Target, a DUF2283 domain-containing protein from Chloroflexota (possibly one domain of it): MMNSEELRVCETDVVYDSERPIHLAYDETGDILEVVFDGVEATTAVELTDNILLRFNHERGLAVGLTILDFSLLARPTEMGPQSFLLTGLDDLPEELRQTVVKIITTPPVNRFLKVSSLYAPPAPRIPITTVEQLPALASAK

Starting binder: QSAALERIVRDVLEEFGVEDEEEAPYFFRTLMRLAAHLAKYGFSEAEIARILRKRLRRLMRRFR

The predicted pose of the binder on its target:
Amino acid sequence: MMNSEELRVCETDVVYDSERPIHLAYDETGDILEVVFDGVEATTAVELTDNILLRFNHERGLAVGLTILDFSLLARPTEMGPQSFLLTGLDDLPEELRQTVVKIITTPPVNRFLKVSSLYAPPAPRIPITTVEQLPALASAK
Amino acid sequence: QSAALERIVRDVLEEFGVEDEEEAPYFFRTLMRLAAHLAKYGFSEAEIARILRKRLRRLMRRFR
């Protein structure tokens, strides 16, 4: 894997099952992971959390890119297992947009990087949460 | 990095009062790196500024 001299960026492609290749660009210095899914133009960006940013084409219902800040910290397990993060960014979305985003993040290819679930919180409605997947491909790219 | 991104970053640093000569270069480099990344992947200047503010807030808590 060749790194960018200026940014010290590790780049690689991964393939899951019969999915199209997915491009990963990891800035080791900044701890910023960019996941590039499709060549279509993004129409919309949402902040799922302060650290997890999704760009997608709303009309097509397709993810374009996923940006994860502090990636190594978010993907690191605790003694209690993977860290879970509240998807607070969903609360602020208009219903139509929220439905599109939820479908995108709960299906391939995004769900190879984010494992979305819900937290049981009666009497409140279930609270959407996610974990961030570790990516062995980035480790072996060295 | 473009002059526009540098202005955004410096405006954010000024908004939070980051002028400590020892810490300011670290915050500037860190925010510039994020701003350049976000610009490369098509985030608007308004989105970049918003994301940088949140990021700086978190970074400042770590250096308390």

The site lay mostly on target strands, where nonpolar I32, V36, A45, L53 and L69 sat among charged D27, E34, E47 and R55. Neighboring target loops supplied T29, D50, N51 and D70. The binder met this surface with helix 2, helix 3 and the loop between them. Nothing was measured in the laboratory; all structures and effects on binding were computed. Each variant was made from, and compared with, the best design so far, called the baseline.

## Variant 1

R33->Q + I51->V + R55->Q altered both interface helices. On helix 2, binder R33 had packed against target D27 and T29 and formed a salt bridge with D27. On helix 3, binder I51 had lain against target E47 and L53, and binder R55 had paired with target D70.

The predicted effect on binding was strongly negative, and no reliable pose emerged. Neutral glutamine cannot form salt bridges, a plausible cause, although no substitution was isolated.

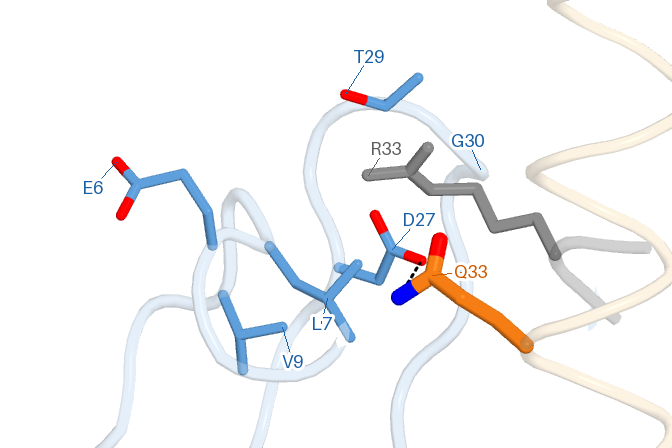
R33->Q near target D27, T29 and G30, with the old side chain gray, the new one orange and target residues blue. These views use one predicted model apiece and draw its polar contacts as dashes; the text goes by what most predictions agree on, which may be fewer bonds.

## Variant 2

I51->V was tried alone, removing a methyl group from the binder side chain that touched target E47 and L53.

This variant was predicted to engage the target more strongly than the baseline did, and it became the new baseline. V51 kept the contact with target L53 but no longer reached E47. The shorter side chain may have preserved nonpolar packing without crowding a carboxylate. The result also pointed to the arginine substitutions as the likelier problem in variant 1.

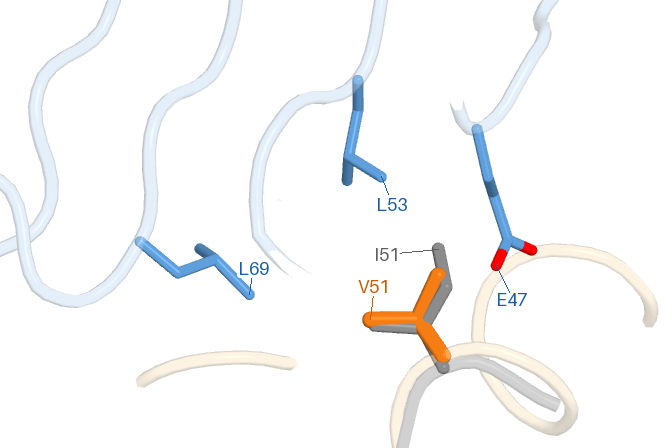
I51->V beside target E47, L53 and L69.

## Variant 3

A3->R + F43->Y + E47->F came next. Binder A3, on helix 1, had no persistent target contact. Binder F43, in the loop, had rested on target A45, L53 and R55, while binder E47, on helix 3, had only grazed target A45.

Modelled binding got better, and all three substitutions were carried forward. Binder Y43 kept the earlier contacts and added packing and a hydrogen bond with target T67. Binder F47 spread across target A45, V46, E47 and L53, and R3 made no lasting contact. Elsewhere, binder K54 gained packing on target D50, and binder H37 lost packing on target E34.

The new hydroxyl and the exchange of an acid for a ring over a largely nonpolar patch were both plausible contributors, but their shares could not be separated.

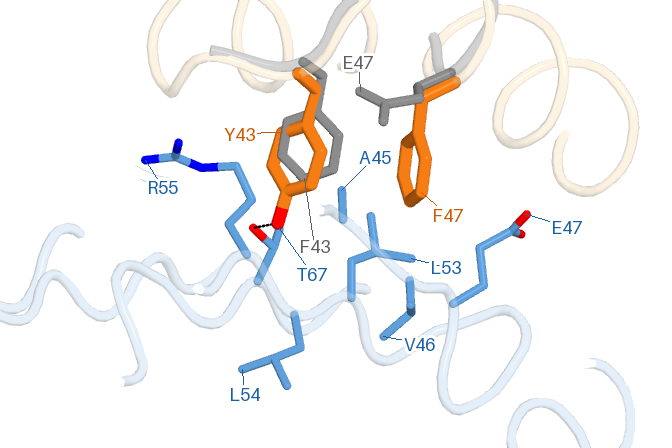
F43->Y + E47->F with target A45, V46, E47, L53, R55 and T67.

## Variant 4

R33->T + G42->W + R58->S replaced the binder's partner for target D27, a loop glycine that brushed target R55, and a helix 3 arginine hydrogen-bonded to target N51.

The computed effect was strongly negative, and the baseline stood. The pose shifted: binder T33 only skimmed target D27, W42 lay lightly against target A42 and A45, and S58 had no consistent contact. Binder K54 also lost its packing on target D50. Shortened polar side chains or a loop deprived of its flexible glycine could each have been responsible.

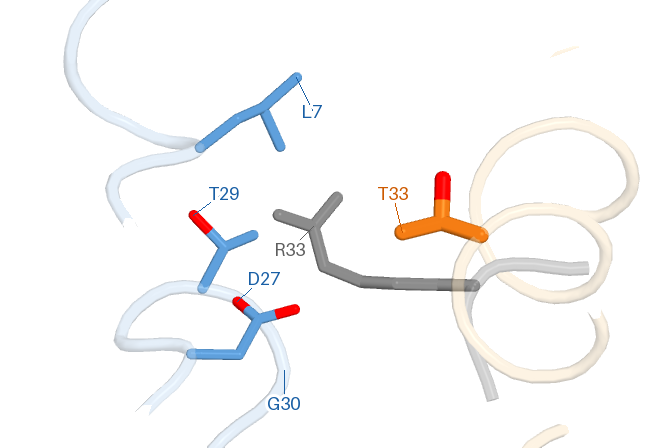
R33->T near target L7, D27, T29 and G30.

## Variant 5

L38->E placed an acid on binder helix 2, where leucine had made only light contact with target L53 and T67.

The variant was predicted to engage the target far less strongly than the baseline did, and it could not be placed with confidence. Despite its faint contacts, L38 may have filled an enclosed, nonpolar space that tolerated neither a charge nor a different shape.

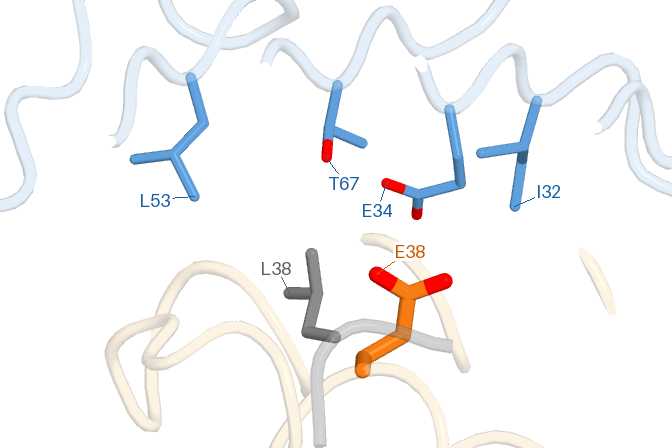
L38->E with target I32, E34, L53 and T67.

## Variant 6

R33->H changed only the binder arginine that lay on target D27 and T29 and formed a salt bridge with D27.

Predicted binding stayed about where it was, so the substitution was not adopted. H33 still packed on target D27 and T29, also reached M2, and hydrogen-bonded to D27. Binder R58 exchanged its hydrogen bond with target N51 for a salt bridge with D50, while binder K54 lost packing on D50. A salt bridge at position 33 thus appeared dispensable when packing and a polar bond remained, though the rearrangement may have compensated.

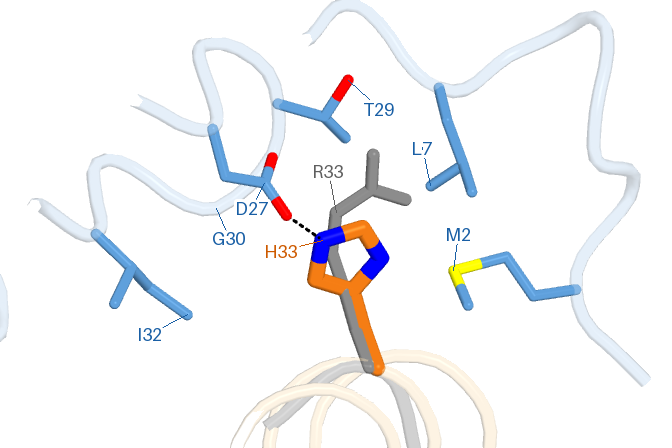
R33->H among target M2, D27, T29 and I32.

## Variant 7

R33->D + H37->N + Y41->R rewrote the contact face of helix 2. Besides the pairing of binder R33 with target D27, H37 had packed on target I32 and hydrogen-bonded to E34. Binder Y41 had covered target E34 and V36 and made a backbone hydrogen bond with target R55.

The modelled effect was strongly negative, with no dependable pose. Aspartate would have faced the like charge of target D27, and two packing rings were removed, so several explanations remained open.

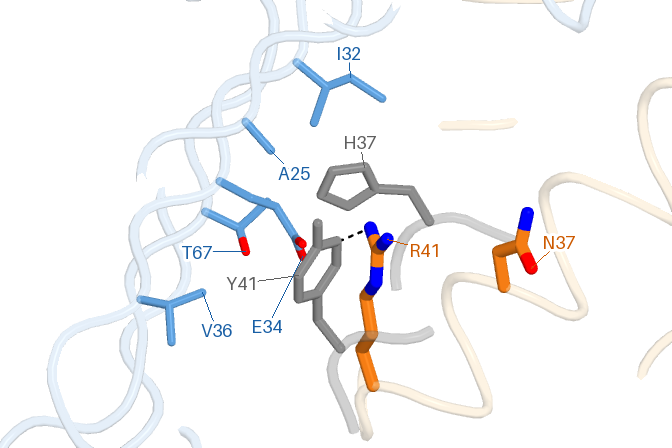
Y41->R + H37->N near target A25, I32, E34 and V36.

## Variant 8

Y41->F removed the hydroxyl from the binder ring that lay over target E34 and V36.

This variant was expected to engage the target about as strongly as the baseline did, and Y41 was retained. F41 reproduced the packing and the backbone hydrogen bond with target R55. The hydroxyl therefore seemed to contribute little.

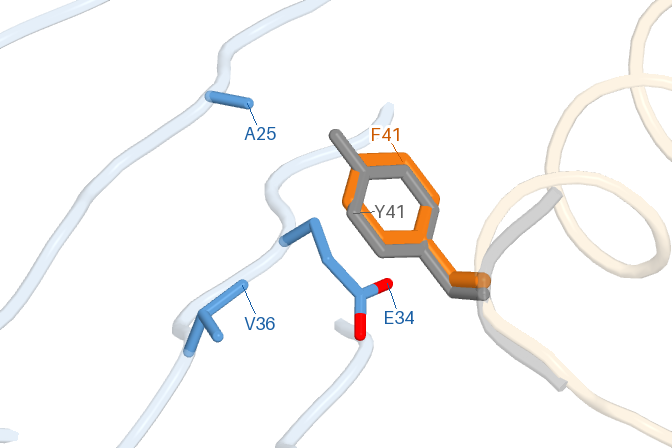
Y41->F beside target A25, E34 and V36.

## Variant 9

Y43->W enlarged the binder loop residue that packed on target A45, L53, R55 and T67 and hydrogen-bonded to T67.

Computed binding got much worse, and tyrosine stayed. W43 kept the hydrogen bond and packed on target A45, L53, L54 and R55, but no longer on T67. So modest a change in contacts did not explain so large a loss. The bulkier indole may have fitted poorly in a space suited to a single ring.

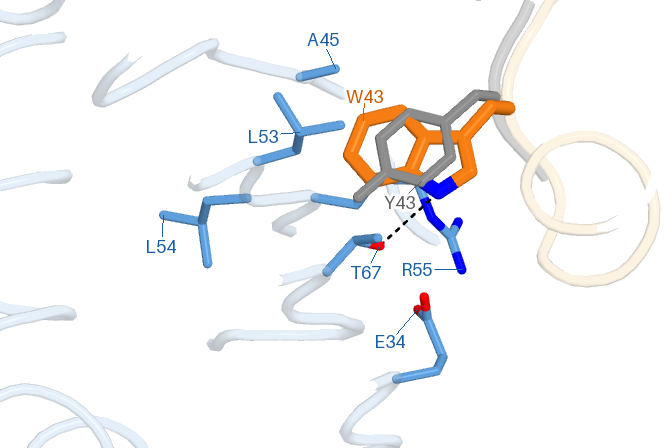
Y43->W with target A45, L53, L54, R55 and T67.

## Variant 10

R33->K + Y43->S + F47->R exchanged the binder's partner for target D27 and both rings over target A45 and L53.

The predicted effect was strongly negative, and the model settled on no clear arrangement. Lysine preserved the positive charge, so the likelier cause was covering the nonpolar patch with a small polar residue and a charged one. The combination could not establish this.

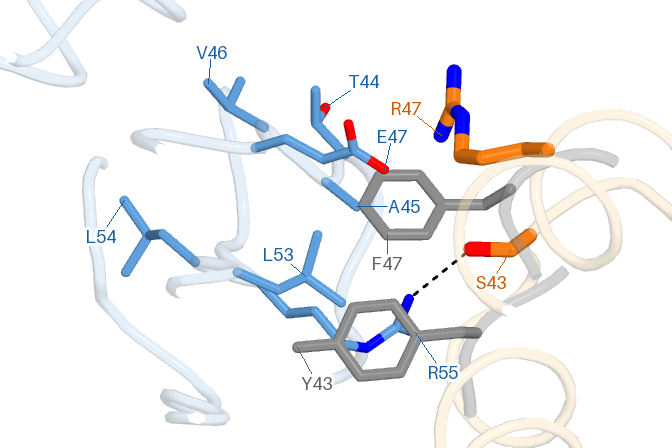
F47->R + Y43->S near target A45, V46, E47, L53 and R55.

## Variant 11

R33->W + Y43->L + F47->P acted on the same binder positions, which had contacted target D27 and T29 and the strand surface around L53.

The variant was predicted to engage the target far less strongly than the baseline did, without a trustworthy pose. Proline could have disturbed helix 3, leucine lacked a hydroxyl for target T67, and tryptophan offered no charge to target D27. Their individual costs were unknown.

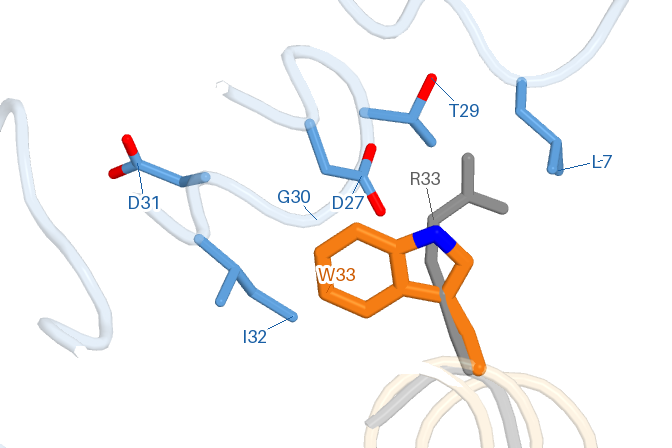
R33->W, with the variant laid onto the earlier design's pose, near target D27, T29, G30 and I32.

## Variant 12

L38->Y put an aromatic residue in place of the binder leucine that grazed target L53 and T67.

Modelled binding got much worse, and no convincing complex formed. Both an acid and a large neutral ring had now proved costly here as single substitutions. This supported the inference that leucine suited a confined space, perhaps also helping to position the binder's helices.

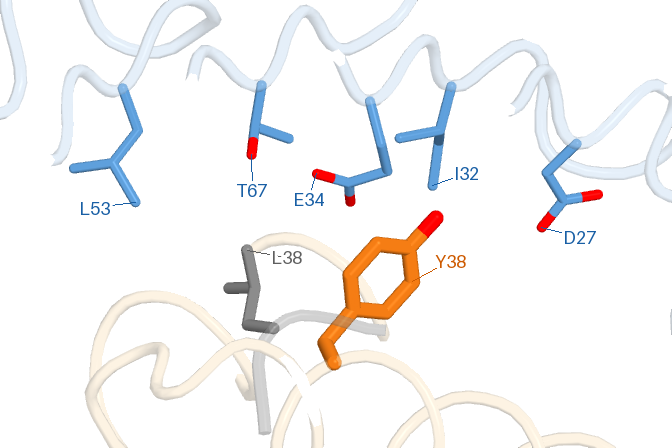
L38->Y with target I32, E34, L53 and T67.

## Variant 13

Y43->I + F47->W + V51->Y reshaped three binder residues that all touched target L53, with Y43 also bonded to target T67.

The computed effect was strongly negative, and the binder adopted a different pose. I43 packed on target E47 and L53. W47 touched target E47, D50, N51, I52, L53, T67 and L69 and hydrogen-bonded to the backbone of T49 and D50. Y51 lay on target I32 and T67 and hydrogen-bonded to E34.

The added bulk at binder positions 47 and 51 may have prevented the original fit. Extensive new contacts did not make up for the change, and the baseline stood.

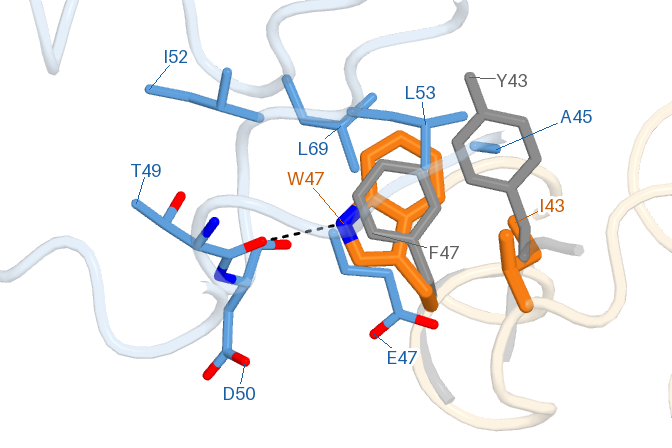
F47->W + Y43->I, with the old binder laid onto the new pose, near target E47, T49, D50, I52, L53 and L69.

## Variant 14

L38->A + Y43->I + R50->L replaced two binder residues near target L53 and T67, along with a helix 3 arginine paired with target E47.

The variant was expected to engage the target far less strongly than the baseline did, and its placement was unresolved. Alanine may have left a cavity, while the other substitutions removed the groups that bonded to target T67 and E47. Any of these could have mattered.

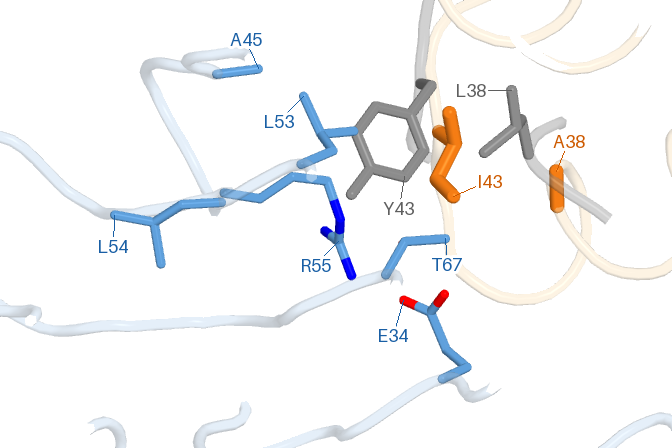
Y43->I + L38->A with target A45, L53, R55 and T67.

## Variant 15

H37->R + L38->F + K54->M involved both helices. Binder H37 had contacted target I32 and E34, and L38 had brushed target L53 and T67. Binder K54 had formed salt bridges with target E47 and D50 and packed on D50.

Predicted binding got much worse, with no reliable pose. Methionine could not pair with the acids, and the larger residues at 37 and 38 may have crowded the interface. The causes were not separable.

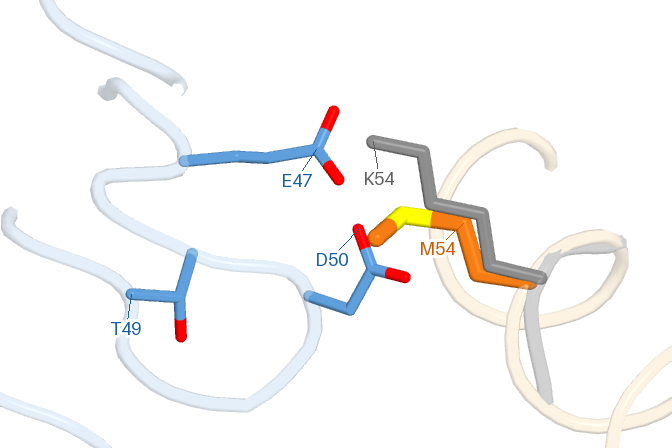
K54->M, with the variant laid onto the earlier design's pose, beside target E47, T49 and D50.

## Variant 16

R55->S changed only the binder arginine on helix 3 that formed a salt bridge with target D70.

The modelled effect was strongly negative, and no well-defined complex remained. Serine had neither the reach nor the charge to pair with target D70. This suggested that the salt bridge was an important anchor, consistent with variant 1, which carried glutamine here.

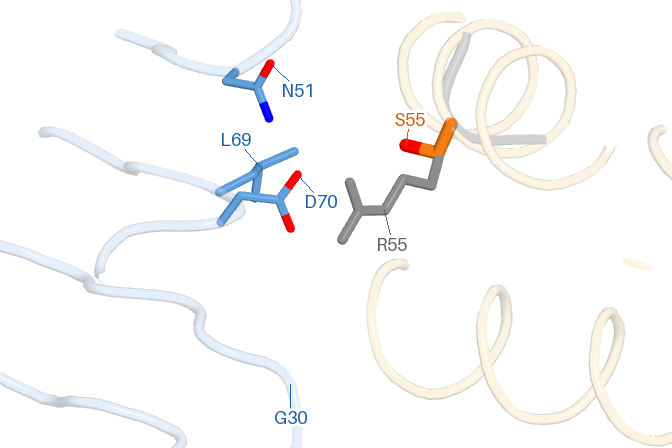
R55->S, with the variant laid onto the earlier design's pose, near target N51, L69 and D70.

## Variant 17

L38->I + Y43->V + F47->M introduced different aliphatic side chains at three binder positions around target L53. Y43 and F47 had also covered target A45, and L38 and Y43 had reached target T67.

The variant was predicted to engage the target far less strongly than the baseline did, and it found no dependable pose. All three replacements were nonpolar, which suggested that hydrophobicity alone was insufficient. Side-chain shape or the lost hydroxyl probably mattered too.

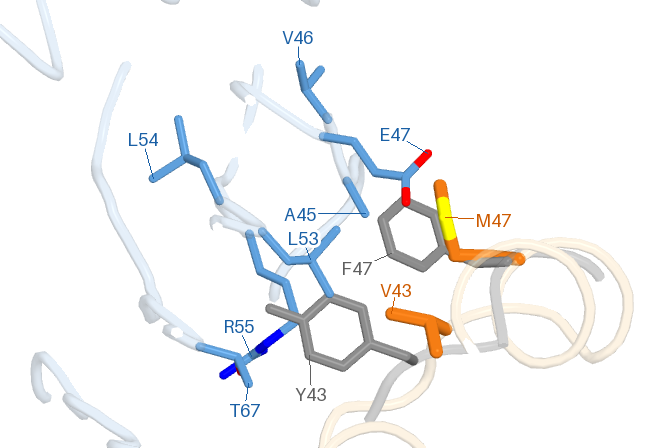
Y43->V + F47->M with target A45, V46, E47, L53, R55 and T67.

## What the target favored

The best design was variant 3, carrying A3->R + F43->Y + E47->F + I51->V. Its interface was modelled with confidence, and it was predicted to bind far better than the starting binder.

Final binder: QSRALERIVRDVLEEFGVEDEEEAPYFFRTLMRLAAHLAKYGYSEAFIARVLRKRLRRLMRRFR

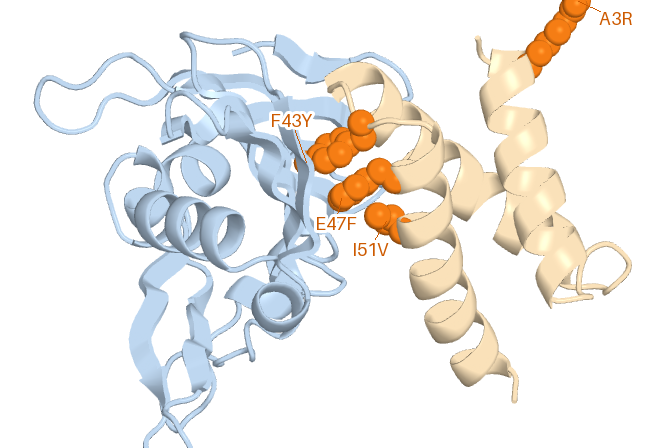
The final complex, with the target pale blue, the binder pale orange and side chains that differ from the start shown as orange spheres.

The predictions favored a closely fitted nonpolar center around target A45 and L53. On the binder, this meant Y43 with its hydroxyl toward target T67, F47 across the strand surface, compact V51, and L38 despite its light contacts. Along helix 2, L34 packed on target L69, H37 joined target I32 and E34, and either tyrosine or phenylalanine served at 41.

Around this center, the predictions favored positive or hydrogen-bonding side chains facing the target's acids. The clearest case was binder R55 opposite target D70, and arginine or histidine suited position 33 opposite target D27. Binder R50, K54 and R58 met target E47, D50 and N51, although none was tested alone.

The predictions argued against an acid or a large ring at binder position 38, tryptophan at 43 and a short neutral residue at 55. Replacing the rings at 43 and 47 together was also unfavorable in every combination tried on the final design.